# Binding a META domain along its strand

The starting design is a 63-residue minibinder against a META domain-containing protein from Paracoccaceae, whose sequence here may cover just one domain.

Target: MTRILPLVVALALTTAPALANGDPQIAGTEWILLAIDGTSVTSPATLTLGDDGQVSGQAPCNRYFGTNTATLPALALEAIGATRMACPELDAEADYLTALQGVTAAEVQEGHLILTGADGRKIEFYRADTEDAPLCLSCPKAE

Starting binder: GNPKKPSYYFAVFKPDENGNPRKVAERYIDDSITEEEVEEYAEEMKELGGYETFKRMMEEFRR

Here is the predicted structure of the unmutated complex.
């Protein structure tokens, strides 16, 4: 009974306690909404994905908070809470928050955050510290 | 809402069999909610999930 099996398992490169380490390209940065499902948005929103599972930001009308129960770059939003202020952009806010709750993965492409989900769901953001508004990577060309 | 405190919205999601999130609960929370009512509502959340998220939201937003 004196042989300890856990020692051998501990040398198996378990990455279990990575809760404090989110993806450094994704976590902790404030992201500015650029497009939903290939269509550029007309109402601003922001998103911050914490390495501790906190999700927060400013939707078109209200501040919101959520919890990611997965580990970045995976996403699984368990719940979303928001303040309830009236404003003209409530339809756009509902569209954004509905899209956001459906995402399952994050990646960075050319400095843009791309969130993806089922049924072709895609949300594109750019970094808040970007000096000029960039072109939408996921948008079709407009005339 | 009441000028003393904001009102809130809260929703809980669970994946369906295809992995799509389905809203399984939502609540509009009056700015007059008491600490006793917060615990009562949180207790109802135990079956649906979101208990910890709800408690954290109320701590974050109520100040």
């Amino acid at each position: 009974m004196t042989r300890i099996l856990p020692l051998v398992v501990a040398l198996a490169l378990t990455t279990a306690p990575a809760l404090a380490n989110g993806d450094p390209q994704i976590a902790g940065t404030e992201w500015i909404l650029l497009a939903i499902d290939g269509t550029s948005v007309t109402s601003p929103a922001t998103l911050t994905l914490g390495d501790d599972g906190q999700v927060s930001g400013q939707a078109p009308c209200n501040r919101y908070f959520g919890t990611n129960t997965a580990t970045l770059p995976a996403l699984a939003l368990e719940a979303i809470g928001a303040t309830r202020m009236a404003c003209p952009e409530l339809d756009a806010e509902a569209d954004y928050l509905t899209a956001l709750q459906g995402v399952t993965a994050a990646e960075v492409q050319e400095g843009h955050l791309i969130l993806t989900g089922a049924d072709g769901r895609k949300i594109e953001f750019y970094r808040a510290d970007t000096e000029d508004a960039p072109l939408c990577l996921s948008c079709p060309k407009a005339e | 809402g009441n000028p003393k405190k904001p009102s809130y919205y809260f929703a809980v999601f669970k994946p369906d069999e295809n992995g799509n999130p389905r809203k399984v609960a939502e609540r509009y929370i009056d700015d007059s909610i008491t600490e006793e009512e917060v615990e009562e509502y949180a207790e109802e959340m135990k079956e649906l999930g979101g208990y910890e998220t709800f408690k954290r939201m109320m701590e974050e937003f109520r100040r």

The binder's first strand pairs with target residues 78–84 through backbone hydrogen bonds, while its second helix rests against target F65, T67 and A79. However plausible, all structures and binding effects here are computed, not measured. Each trial mutates the baseline, the best binder so far.

## The opening loop, strands and second helix

Should S7P be considered a downgrade from the starting design?

No, it is a predicted upgrade and becomes the baseline. This loop position keeps its backbone hydrogen bond to target R84 and now also packs against that residue. Proline may help by stiffening the approach to the strand.

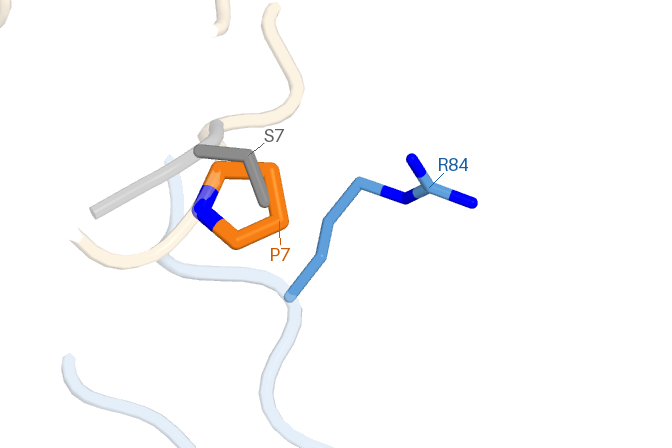
S7P beside target R84, with the old side chain gray, the new one orange and target residues blue. In every panel, a dashed line is a polar contact in that particular model; the discussion ignores those that don't recur across predictions.

How does Y8N+P21N affect complex formation?

Complex formation is predicted to be disfavoured. On the first strand, Y8 lies against target F65, A82 and T83, whereas asparagine reaches only T83. On the second, N21 gains hydrogen bonds to target L77 and Q101 but gives up proline's contact with target G102. Lost aromatic packing may outweigh those bonds, though neither mutation is tested alone.

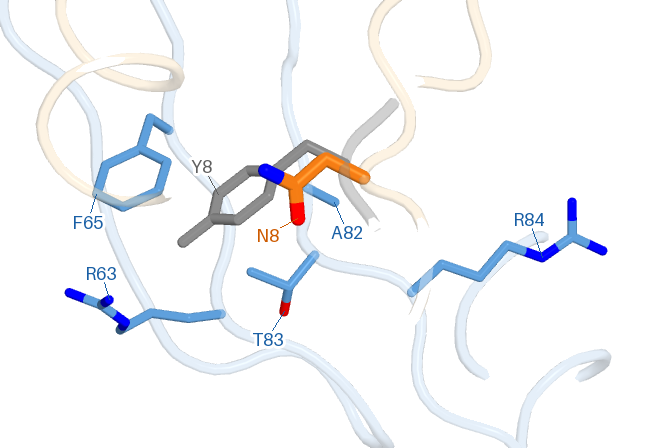
Y8N with target R63, F65, A82, T83 and R84.

Is binding worse or better with R56N?

Worse, by prediction. From the second helix, binder R56 packs against target Q54 and F65 and hydrogen-bonds to the target G66 backbone. Asparagine keeps no lasting contact, probably because it is too short.

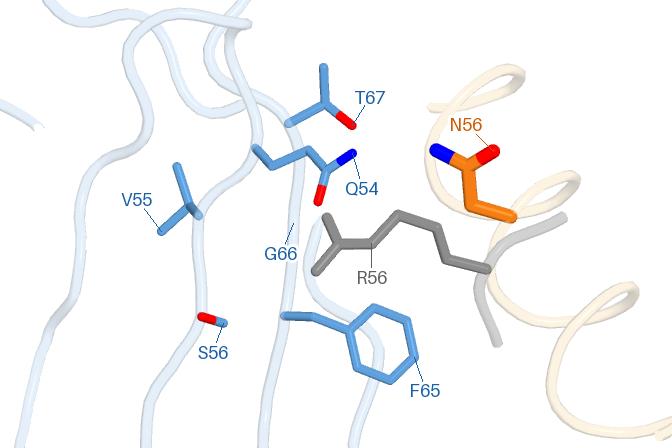
R56N with target Q54, V55, S56, F65, G66 and T67.

I'm deciding whether to order A11K+E60D. Does it bind better or worse than the baseline?

Predicted binding improves, and both mutations carry forward. Strand position 11 keeps its backbone bond to target I80. On the second helix, the shorter D60 preserves the salt bridge to target R63 and adds packing against target F65. That snugger fit may help, but the credit cannot be divided.

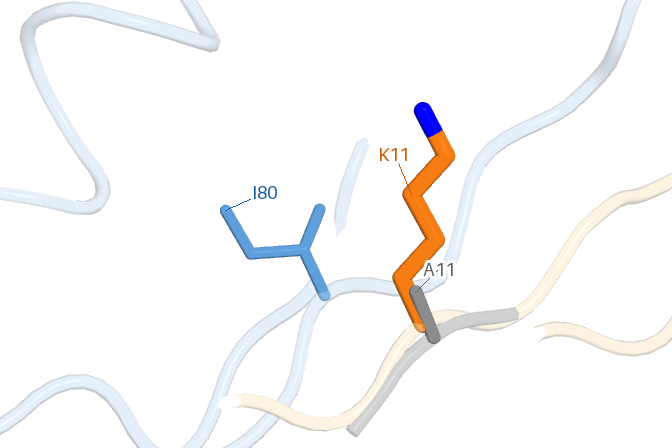
A11K beside target I80.

## The first strand and first helix

If P7L+Y8E were made, would the binder be stronger or weaker?

Much weaker, in the prediction, with no reliable placement on the target. In the baseline, P7 holds target R84, while Y8 hydrogen-bonds to target R63 and covers target F65, A82 and T83. Losing a rigid residue and replacing its aromatic neighbour with a charge plausibly unsettles this end of the strand.

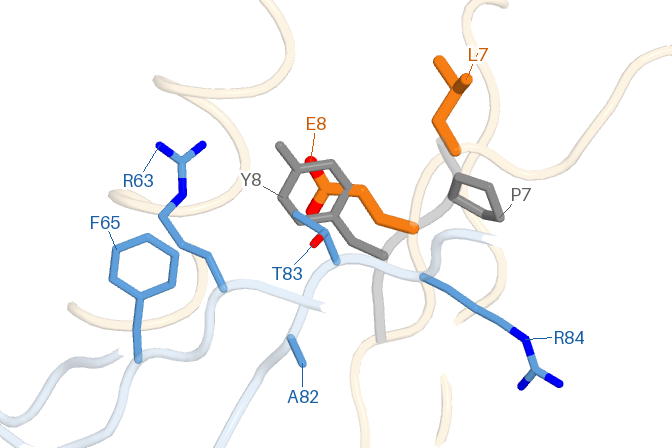
P7L+Y8E with target R63, F65, A82, T83 and R84.

Can I order L48F without worrying about losing binding?

No, predicted binding drops sharply. L48, in the first helix, only grazes target E78, and phenylalanine makes no consistent target contact. Elsewhere, binder Y8 loses its contacts with target R63 and A82, and binder T53 loses its bond to the target T67 backbone. The ring may disturb the binder's own packing.

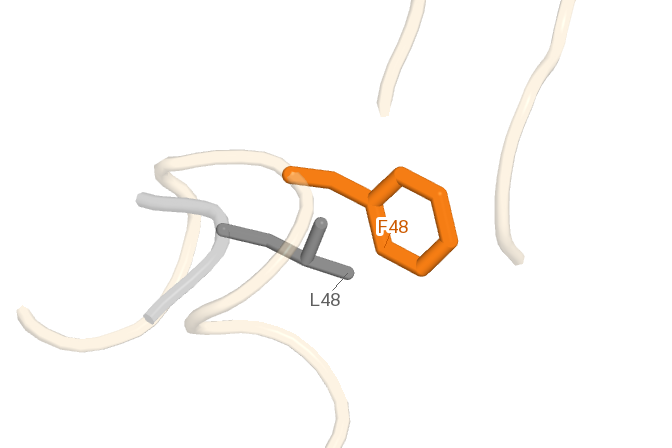
L48F, with no target residue close enough to draw.

Is Y9K a downgrade from the baseline?

Yes, it is a predicted downgrade. Lysine retains the strand's backbone bond to target A82 and its packing against target R84, but no longer packs against A82. A flexible positive side chain probably suits this spot beside an arginine less well than a flat ring.

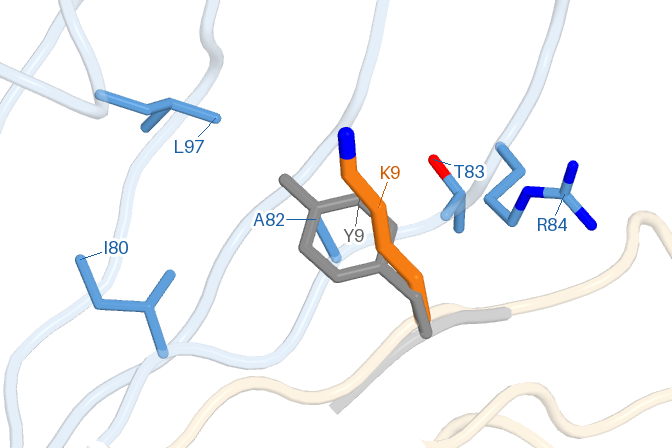
Y9K with target I80, A82, T83, R84 and L97.

What does K11P do to complex formation?

Complex formation is predicted to be strongly disfavoured, and no dependable bound arrangement emerges. K11 pairs with target I80 through its backbone. Proline lacks an amide hydrogen and fits strands poorly, so it probably breaks the pairing.

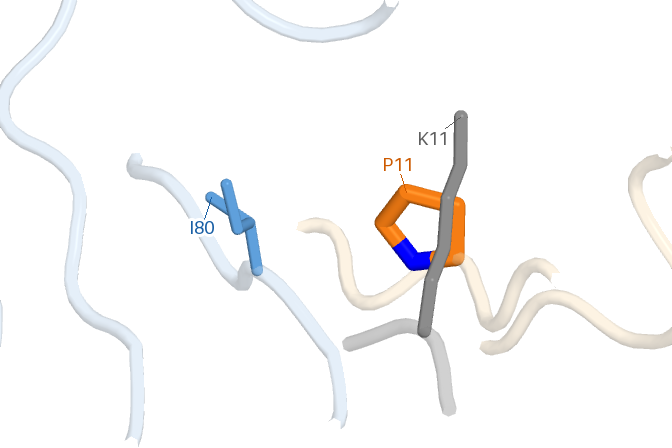
K11P beside target I80.

Does F10Y make binding worse or better?

Predicted binding is worse. F10 packs from the strand onto target A79, while tyrosine merely brushes target I80 and G81. The added hydroxyl may be awkward on this close, nonpolar surface.

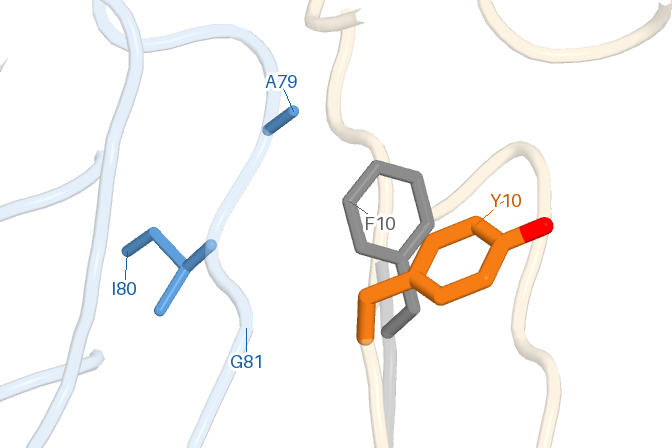
F10Y with target A79, I80 and G81.

## The chain ends and the contacts around the strand

I'm considering ordering P6L+R63W. Does it bind better or worse than the baseline?

Far worse, according to the prediction. In the opening loop, P6 touches target T83 and M85, but leucine keeps only M85. At the binder's other end, its own R63 sits near target R63, and tryptophan removes that like-charge pairing without finding a stable contact. Binder Y8 and D60 both lose their bonds to target R63, and D60 leaves target F65. Either mutation could be responsible.

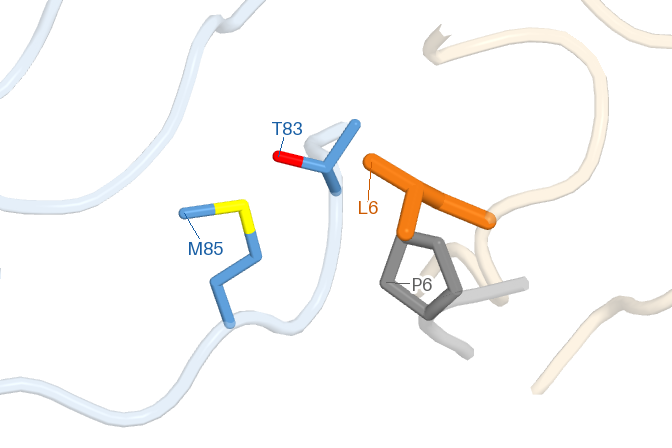
P6L with target T83 and M85.

Would V12F give a stronger or weaker binder?

A much weaker one is predicted. Valine on the first strand scarcely meets target E78 and A79, whereas phenylalanine packs against both. These contacts do not explain the loss, though the bulkier ring might strain the binder's fold.

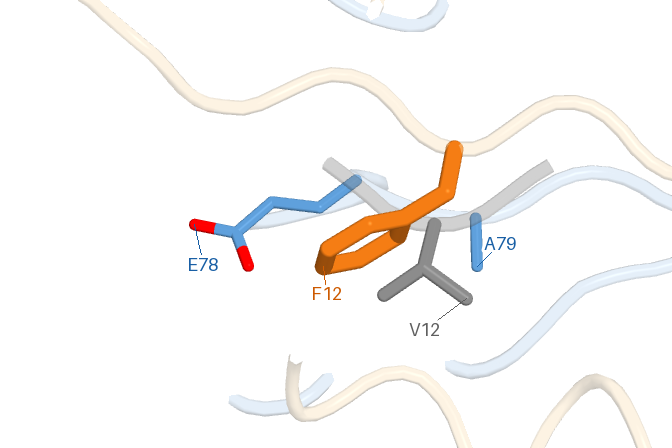
V12F with target E78 and A79.

Can I order K11I+G50Q without risking binding?

No, binding is expected to drop. I11 preserves the backbone bond to target I80. In the second helix, Q50 trades glycine's backbone bond to target E78 for packing against target A79. Binder F10 and K14 gain contacts, but binder T53 loses its bond to the target T67 backbone. The helix may shift, though the mutations' effects cannot be separated.

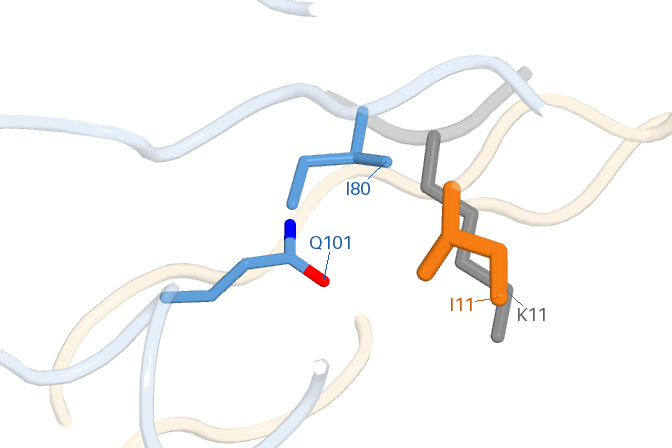
K11I with target I80 and Q101.

Should M57S count as a downgrade from the baseline?

Yes, a large predicted downgrade. M57 packs from the second helix onto target F65, while serine makes only glancing contact with target F65 and G81. Binder F10 also slips from target A79 to G81. The small polar side chain probably leaves a hydrophobic space unfilled.

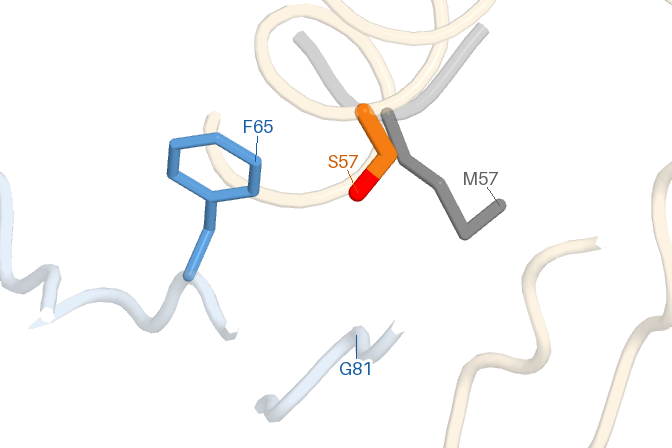
M57S with target F65 and G81.

What is the effect of F10I on complex formation?

Complex formation is predicted to be favoured, and this becomes the baseline. Isoleucine keeps the contact with target A79 and adds target G81, while binder R56 regains its bond to the target G66 backbone. A compact, branched side chain suits a strand and seems to fit here better than either ring.

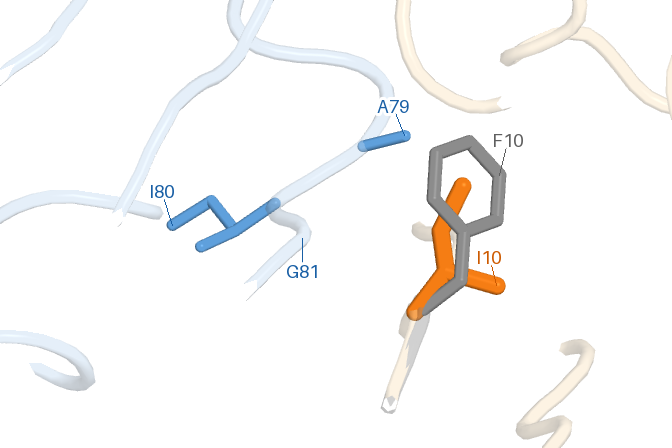
F10I with target A79, I80 and G81.

Is binding worse or better with I10F+T53K?

Far worse in the prediction, which finds no convincing bound position. I10F restores the ring in place of the isoleucine against target A79 and G81. T53, in the second helix, nestles against target G66, A79 and I80 and hydrogen-bonds to target T67. Since the previous baseline docks with F10, the likely cause is lysine, too long and charged for this niche.

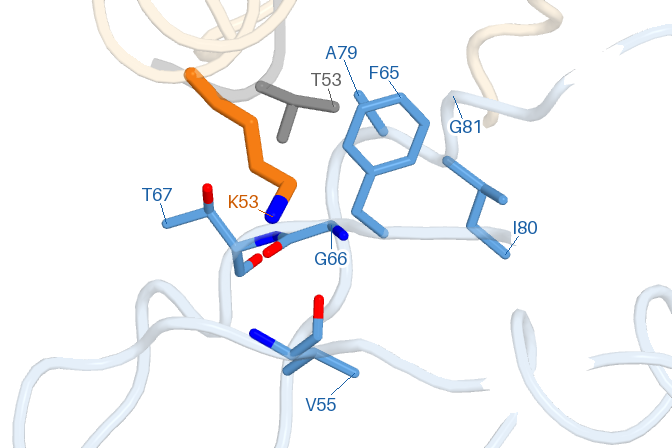
T53K laid onto the earlier design's pose, with target V55, F65, G66, T67, A79, I80 and G81.

I'm weighing an order of Y28N+G50A. Does it bind better or worse than the baseline?

Better, by prediction, and both mutations are kept. On the second strand, N28 still packs against target R84 and adds a hydrogen bond to it. A50, like glycine, has little target contact but may steady the helix. Binder K14 gains a salt bridge to target E78, while binder I10 loses target A79. Neither mutation can be credited alone.

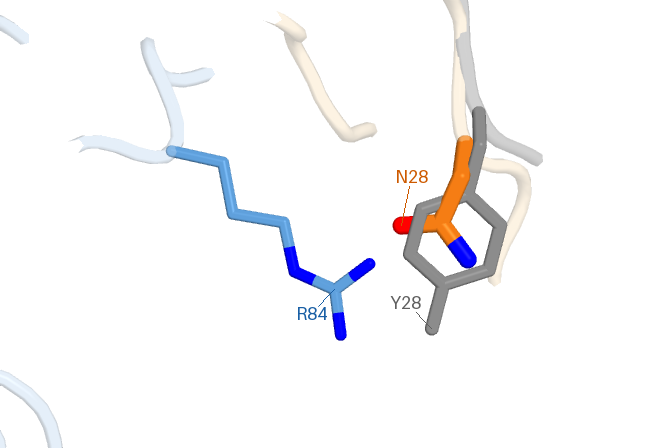
Y28N beside target R84.

## The whole interface

The best design carries S7P+F10I+A11K+Y28N+G50A+E60D. It is predicted to bind far better than the start, with a confidently modelled interface.

Final binder: GNPKKPPYYIKVFKPDENGNPRKVAERNIDDSITEEEVEEYAEEMKELGAYETFKRMMEDFRR

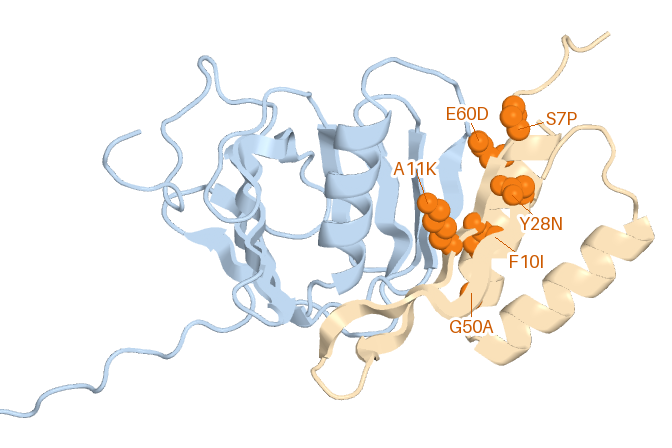
The final complex, with the target pale blue, the binder pale orange and side chains that differ from the start as orange spheres.

The predictions favour a binder whose positions 7, 9, 11 and 13 pair by backbone with target R84, A82, I80 and E78. Along that stretch they favour prolines at 6 and 7, tyrosines at 8 and 9, and a compact hydrophobe at 10. The second helix does best with a small hydrogen-bonding threonine at 53, a long arginine at 56, methionine against target F65 at 57, and an acid at 60 facing target R63. Binder K14 and N28 add polar links to target E78 and R84.

The predictions argue against proline at binder position 11, bulky rings at 12 or 48, lysine at 9 or 53, and short polar replacements at 56 or 57.